The target is a PAS domain-containing protein from Rhodothalassium salexigens.

Target sequence: MRTDFSLDDIAWPGGRIVFQWWCEARRGTSLPTRADFSPTILGRYLSGICLVTVPEAGGALRFRLAGTGIARALGWDPTGHALVDLPAAKPLVDRCCWAVEHRSPYLCCDQPLSVLGKGYLTHSSVVVPLADESGRVAILIGHVHFASSFSR

Starting nanobody: EVQLQASGGGFVQPGGSLRLSCAASGSLSSLAAVGWFRQAPGKEREFVSAIIFFFDDYSYYADSVKGRFTISRDNSKNTVYLQMNSLRAEDTATYYCAPVAVGGDSYPYDYWGQGTQVTVSS

Predicted starting complex, target first:
């Protein structure tokens, strides 16, 4: 997990679009809100999007929405499920909790998808935090890219 | 689990219009998105259109139906609609609605319920 990165460190277009949008949409230390985001900026890369809801009081992080690229990689649509319901979910949960606590994006590059029996695939992700009207981190927007590990 | 049921099919002449309905057994707002698919005899099921509720009903379409079909919803009736205009013979198919993952024109998801038949012929 990388927490000090720039646009140039993001190797895939959908990830660069999300991160660049987030950098432009925030104001000083204020985070963007869900209402600031439009799916039109992703165009054909919309299939790599995910949204995670952050509960106000001690609940599990949940997929509010997952793109079809993620659903195909998992073999099922995780929309509505807790992050902990994924196989070997702990690294993902820890990264997302970090983003919530630090109000900051992270980048994760070329991680193996071996836990799903798909060790020939890697995934990369960028995750950005959004605030609700009170300023609390309420949503994480992610963009995920899948690649064959044979090409590396 | 929300179940979806398509209805409103029928016979129509080329150039005609028809509105299909997709009624939900539970709240549509518990879903991320709903899509329409169709299957003609001897062909594979193909994507038609989808609506993403979380993004203020952002909608997208297969190229073959853009400009002719419109997907929408009515929350008060817990229903998604497919308005089909300028119908052509190649639009003849059984139409299905299902919950969908976002952003694709294909989906490896089995859907439930019966479809509704649309037949376009002179």
């Amino acid at each position: 997990m990388r927490t000090d990165f720039s646009l140039d460190d993001i190797a895939w277009p959908g990830g660069r679009i999300v991160f660049q949008w987030w950098c432009e949409a925030r104001r000083g230390t204020s985070l963007p809100t869900r209402a600031d985001f439009s799916p039109t900026i992703l165009g054909r890369y919309l299939s790599g999007i995910c949204l995670v809801t952050v509960p106000e009081a001690g609940g599990a992080l949940r997929f509010r929405l997952a793109g079809t690229g993620i659903a195909r990689a998992l073999g099922w649509d995780p929309t509505g499920h807790a992050l902990v319901d994924l196989p070997a979910a702990k690294p993902l949960v820890d990264r997302c909790c970090w983003a919530v606590e630090h109000r900051s994006p992270y980048l994760c590059c070329d991680q193996p998808l071996s836990v799903l029996g798909k060790g020939y695939l890697t995934h990369s992700s960028v995750v950005v935090p959004l605030a609700d009207e009170s300023g609390r981190v309420a949503i994480l927007i992610g963009h995920v890219h899948f690649a064959s590990s044979f090409s590396r | 689990e929300v179940q979806l049921q398509a209805s409103g099919g029928g016979f129509v002449q080329p150039g005609g219009s028809l509105r299909l309905s997709c009624a939900a057994s539970g709240s549509l707002s518990s879903l991320a998105a709903v899509g329409w698919f169709r299957q003609a005899p001897g062909k594979e099921r193909e994507f038609v259109s989808a609506i993403i509720f979380f993004f203020d009903d952002y909608s997208y379409y297969a190229d073959s139906v853009k400009g002719r079909f419109t997907i929408s919803r009515d929350n008060s009736k817990n229903t998604v609609y497919l308005q089909m205009n300028s119908l052509r013979a190649e639009d003849t198919a059984t139409y299905y609605c299902a919950p969908v993952a976002v952003g694709g024109d294909s989906y490896p998801y089995d859907y439930w319920g019966q479809g509704t038949q649309v037949t376009v012929s002179s």

Nothing here is measured: the structures are predicted, and each effect reflects how the predicting model rates the interface.

Our first trial is A32G, in CDR1 of the nanobody, numbering straight along the chain. Predicted affinity falls. The alanine rests against the target's L65, and with glycine the model cannot place the binder reliably. In this design, the lost methyl group or the added backbone freedom may unsettle the loop. The starting sequence remains our baseline.

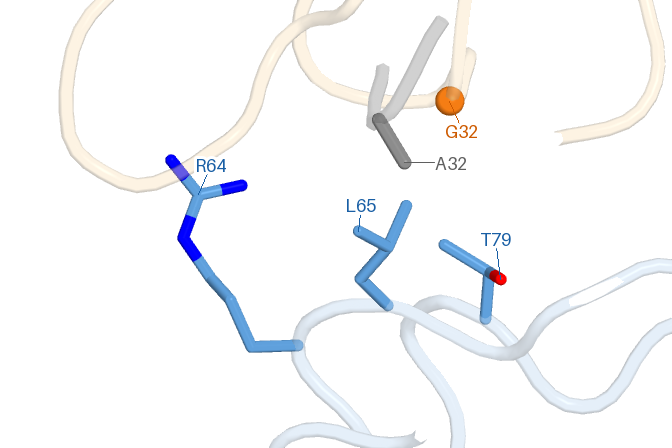
A32G near target residues R64, L65 and T79, with the old side chain in gray, the new one in orange and the target's residues in blue. In every panel, a dashed line is a polar contact in that particular model; the discussion ignores those that don't recur across predictions.

The second trial is A101Q/Y107E, both in CDR3, and predicted affinity stays about level. Glutamine lies against the target's T68, as alanine did. Y107 only grazed the target's T68 and A71, and glutamate finds no lasting partner. The new polar groups appear to add nothing, so we keep neither mutation.

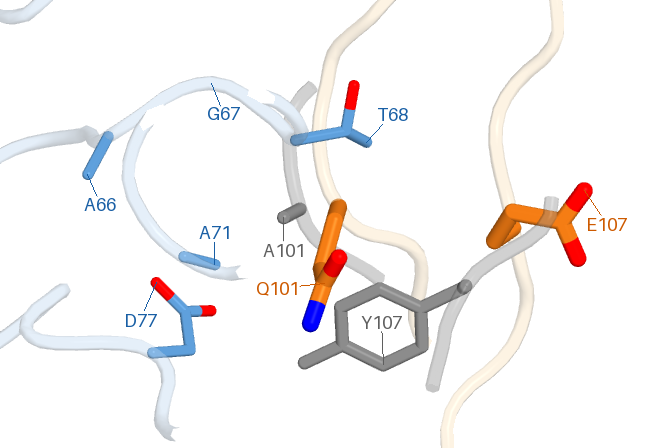
A101Q/Y107E with target residues A66, G67, T68, A71 and D77.

Next comes V100R/G104Y, also in CDR3. Predicted affinity rises sharply. Valine hardly reached the target's D77, whereas the longer arginine lies against D77 and T79, bringing a positive charge to an acidic spot. At 104, a faint contact with the target's T68 gives way to faint ones with G43, R44 and L46. Elsewhere, the binder's Y58 gains a hydrogen bond to T40, its Y60 meets L46, and its Y107 settles on T68. This trial alone cannot divide the credit between the mutations, and both enter the baseline.

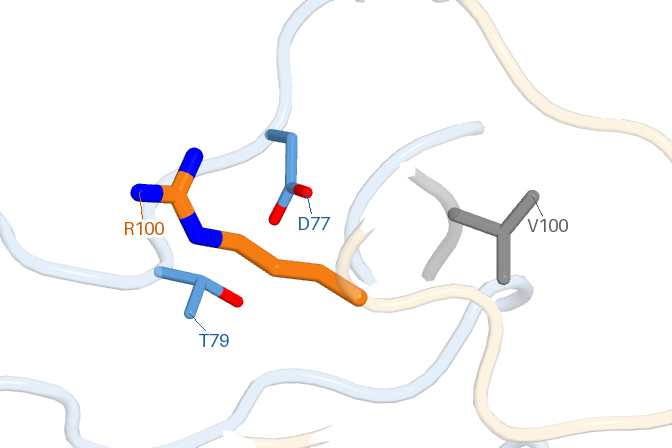
V100R beside target residues D77 and T79.

With F55D, in CDR2, predicted affinity falls steeply. The phenylalanine sits among the target's R34, F37, P39 and L51, a largely hydrophobic patch, and the variant has no dependable binding arrangement. Aspartate probably fills too little of that space and is costly to take out of water, even with an arginine nearby. F55 stays.

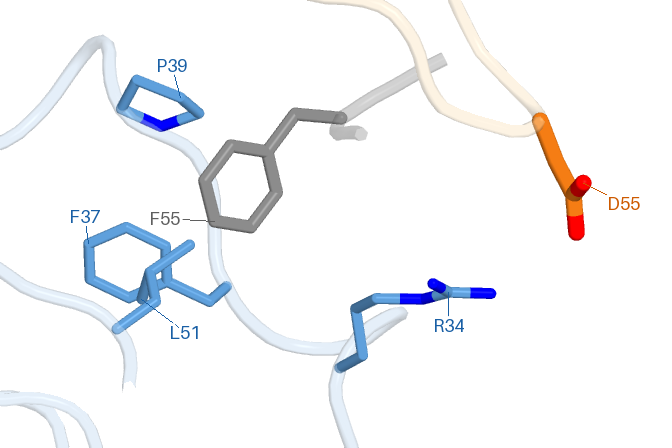
F55D, overlaid on the baseline pose, among target residues R34, F37, P39 and L51.

The fifth trial, D105Y in CDR3, lowers predicted affinity. The aspartate only brushed the target's S47, T68 and R72. Tyrosine makes firmer contact with S47, but the binder shifts and its Y58 loses the hydrogen bond to T40. Fitting in the ring may cost more than the local contact returns, so we keep D105.

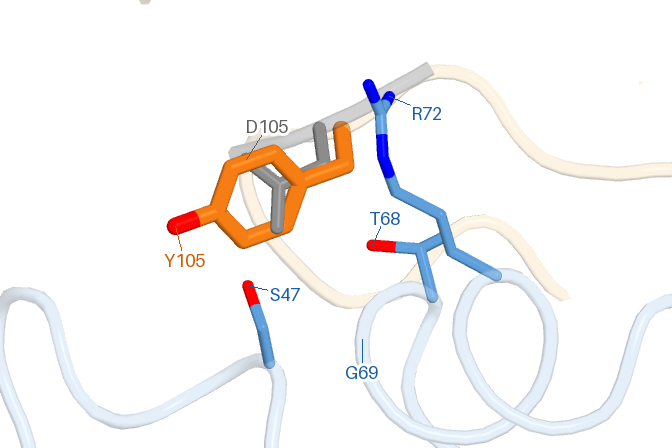
D105Y with target residues S47, T68, G69 and R72.

Now take A32Y/V102H, spanning CDR1 and CDR3. There is a large fall in predicted affinity. Both original residues touch the target's L65, and V102 also contacts L46 while its backbone hydrogen-bonds to T68. After the mutations, the model finds no convincing complex. Two rings could crowd the surface around L65, though either might be responsible alone. We drop both.

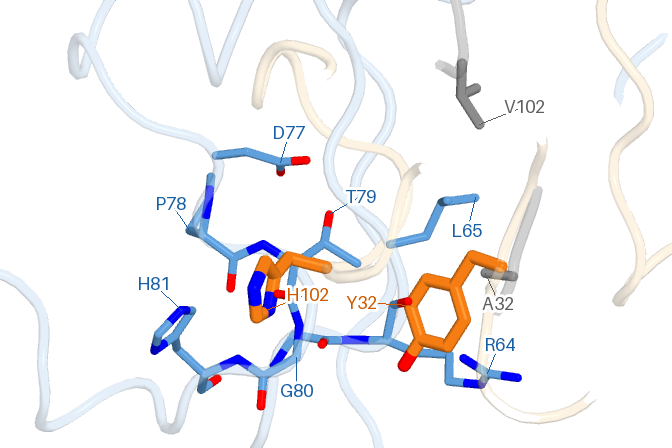
A32Y/V102H, overlaid on the baseline pose, with target residues including R64, L65, D77 and T79.

Trial seven is V102N on its own, and predicted affinity falls a long way. Asparagine is close to valine in size, but it offers a polar amide to the target's L46 and L65. Its backbone could in principle still bond to T68, yet the binder's placement becomes uncertain. That suggests the two leucines need a hydrophobic partner, and V102 stays.

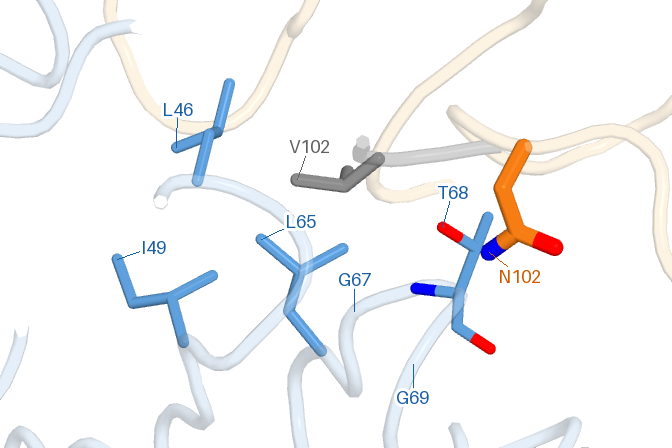
V102N, overlaid on the baseline pose, with target residues including L46, I49, L65 and T68.

In trial eight, A32G goes into the baseline that now carries R100 and Y104. Predicted affinity rises. Where alanine pressed on the target's L65, glycine only skims R64 and L65, so the local contacts do not explain the gain. The new contacts are in CDR3: D105 hydrogen-bonds to the target's S47, Y109 meets D77, and P108 takes over from Y107 against T68. Perhaps the smaller residue lets the altered CDR3 settle differently. The same mutation hurt the starting design, so its effect depends on the sequence around it. G32 joins the baseline.

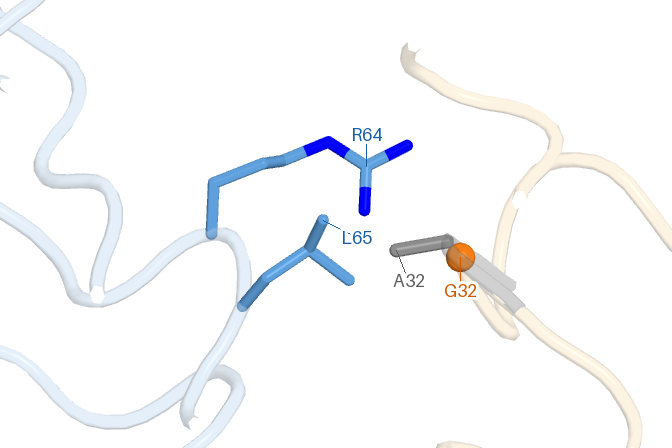
A32G beside target residues R64 and L65.

We move to CDR2 for Y58K, where predicted affinity falls heavily. The tyrosine lies against P39 and T40 on a target helix, and with lysine no clear binding mode emerges. Aromatic rings pair well with proline, and a flexible, charged chain is probably a poor substitute for that flat face. Y58 is retained.

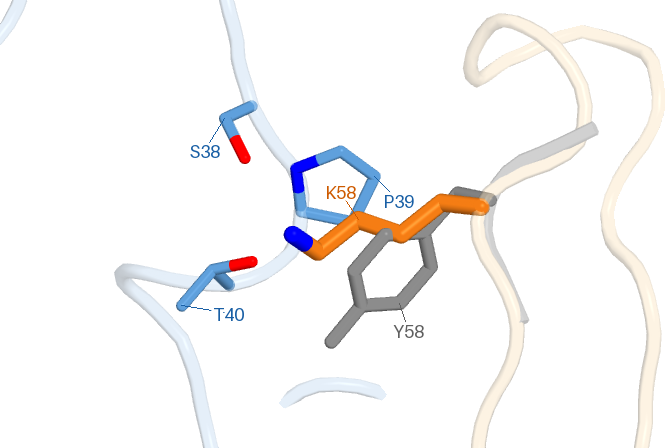
Y58K, overlaid on the baseline pose, with target residues S38, P39 and T40.

The tenth trial, Y104G, restores the original residue at this CDR3 position. Predicted affinity falls sharply. In the baseline, the tyrosine leans on the target's R44, while glycine manages only a glancing contact with T68. The binder also loses the hydrogen bond from D105 to S47 and the contact of Y109 with A71. So Y104 matters in its own right, possibly by holding the loop in place as well as covering R44, and we keep it.

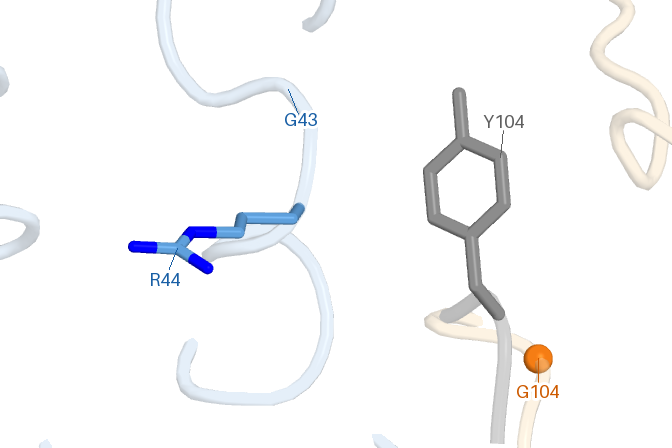
Y104G near target residues G43 and R44.

S29Y/Y58N, in CDR1 and CDR2, brings a steep fall in predicted affinity. The backbone of S29 was hydrogen-bonded to the target's R64, and Y58 covered P39 and T40. The variant cannot be positioned with any assurance. Losing the ring at 58 would fit the lysine result, but added bulk at 29 may also contribute. Neither mutation is kept.

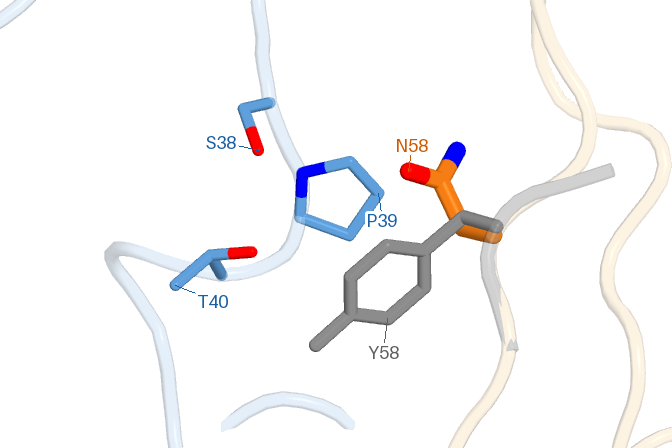
Y58N, overlaid on the baseline pose, with target residues S38, P39 and T40.

Trial twelve is the CDR3 reversion R100V, and predicted affinity falls far below the baseline. By now the arginine forms a salt bridge with the target's D77, besides lying against D77 and T79. Valine has neither the reach nor the charge, and the model no longer settles on a complex. This shows that R100 also counts individually, probably through that charge pairing, and it stays.

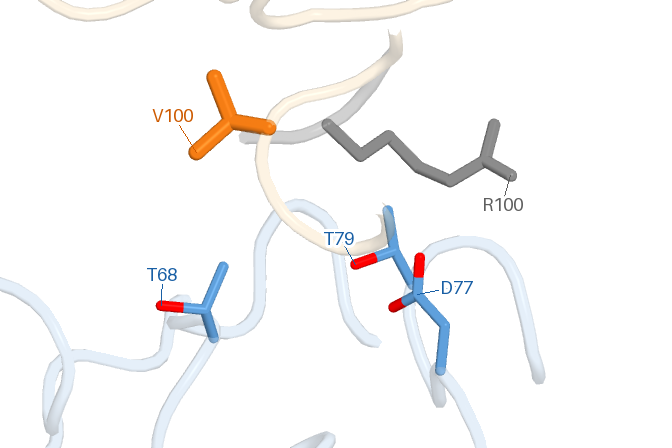
R100V, overlaid on the baseline pose, with target residues T68, D77 and T79.

Then we have G32A/Y58F, in CDR1 and CDR2. Predicted affinity falls. Alanine regains the target's L65, and phenylalanine contacts S38 and P39 where tyrosine contacted P39 and T40. The rest of CDR2 rearranges: I52 reaches the target's P39 and the F53 backbone bonds to R64, but F54 lets go of R64, and F55 trades F37 and P39 for A35. Since G32A alone undoes an earlier gain, we cannot pin the fall on the missing hydroxyl. The baseline stands.

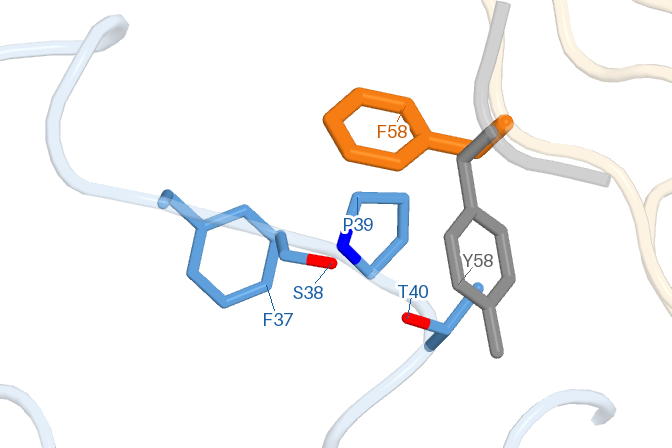
Y58F with target residues F37, S38, P39 and T40.

For F54W/Y58Q, both in CDR2, predicted affinity falls by a wide margin. F54 was nestled among the target's R34, L51, R64 and I139, with Y58 on P39 and T40, and the variant yields no trustworthy placement. Tryptophan may be too large for its site, but position 58 loses its ring at the same time, which could be enough. We discard the pair.

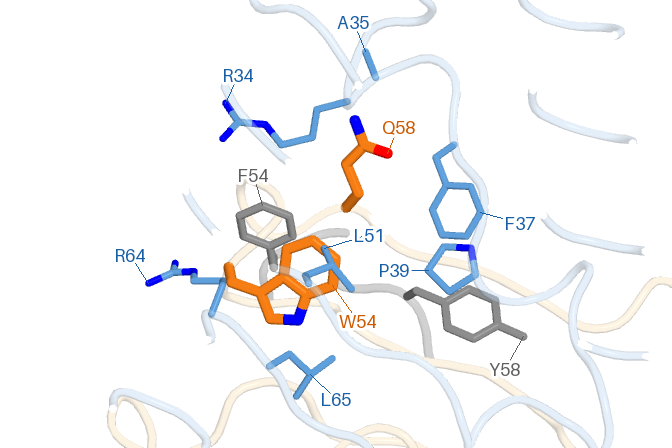
F54W/Y58Q with target residues including R34, F37, P39, L51 and R64.

Trial fifteen is V102L/D105S, in CDR3, and the fall in predicted affinity is large. Leucine keeps valine's contacts with the target's L46, L65 and G67 and adds I49 and A66. The backbone-to-backbone hydrogen bond with T68 survives, although the other bond to T68 goes. Meanwhile, D105 had a hydrogen bond to the target's S47 and a salt bridge with R72, and serine merely grazes T68. The lost charge is a plausible cause, but leucine may share the blame. Neither is carried forward.

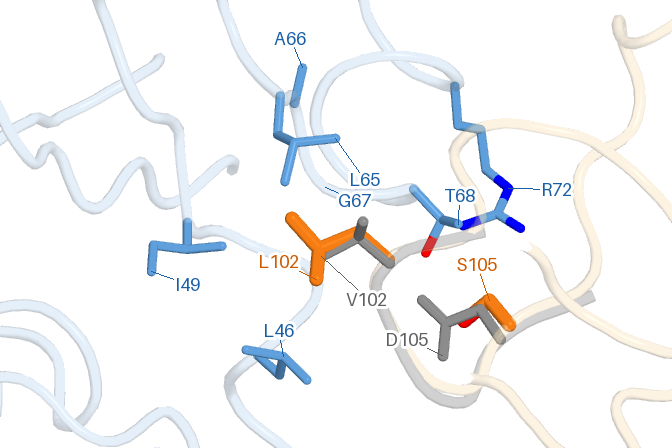
V102L/D105S with target residues including L46, I49, L65, T68 and R72.

With Y58S/D105T, across CDR2 and CDR3, predicted affinity falls steeply. The model is unsure where this variant sits. Serine probably cannot cover the target's P39 and T40 as tyrosine did, and threonine has no charge to offer R72. We cannot separate the two effects, and the baseline is unchanged.

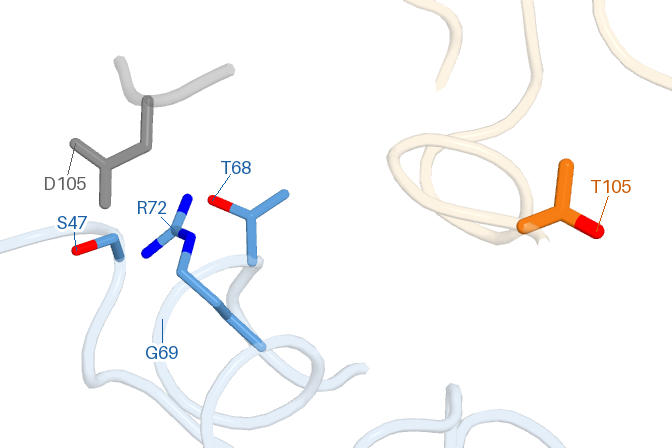
D105T, overlaid on the baseline pose, with target residues S47, T68, G69 and R72.

The best design overall is therefore A32G/V100R/G104Y, from trial eight. Its predicted affinity is far above that of the starting nanobody, and the model has moderate confidence in its interface.

Final sequence: EVQLQASGGGFVQPGGSLRLSCAASGSLSSLGAVGWFRQAPGKEREFVSAIIFFFDDYSYYADSVKGRFTISRDNSKNTVYLQMNSLRAEDTATYYCAPRAVGYDSYPYDYWGQGTQVTVSS

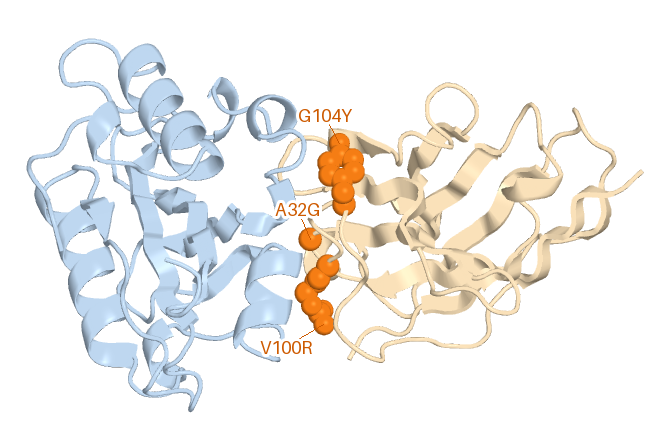
The whole final complex, with the target in pale blue, the binder in pale orange and the side chains that differ from the start as orange spheres.

So what does this target want from a binder? In CDR2, the predictions favor aromatic side chains: F55 on the hydrophobic patch around the target's F37, P39 and L51, and Y58 against P39 and T40. The binder's F54 sits by L51 and I139, and its framework Y60 covers L46, though neither is tested alone.

In CDR3, they favor a long, positive R100 facing the target's D77, a compact, hydrophobic V102 between L46 and L65 with its backbone bonded to T68, an aromatic Y104 on R44, and an acidic D105 toward S47 and R72. Binder position 32 does best small, with glycine preferred to alanine only once R100 and Y104 are present.

The predictions argue against charged or polar replacements at binder positions 55 and 102, against removing the ring at 58 or 104, and against giving up the charge at 100 or 105.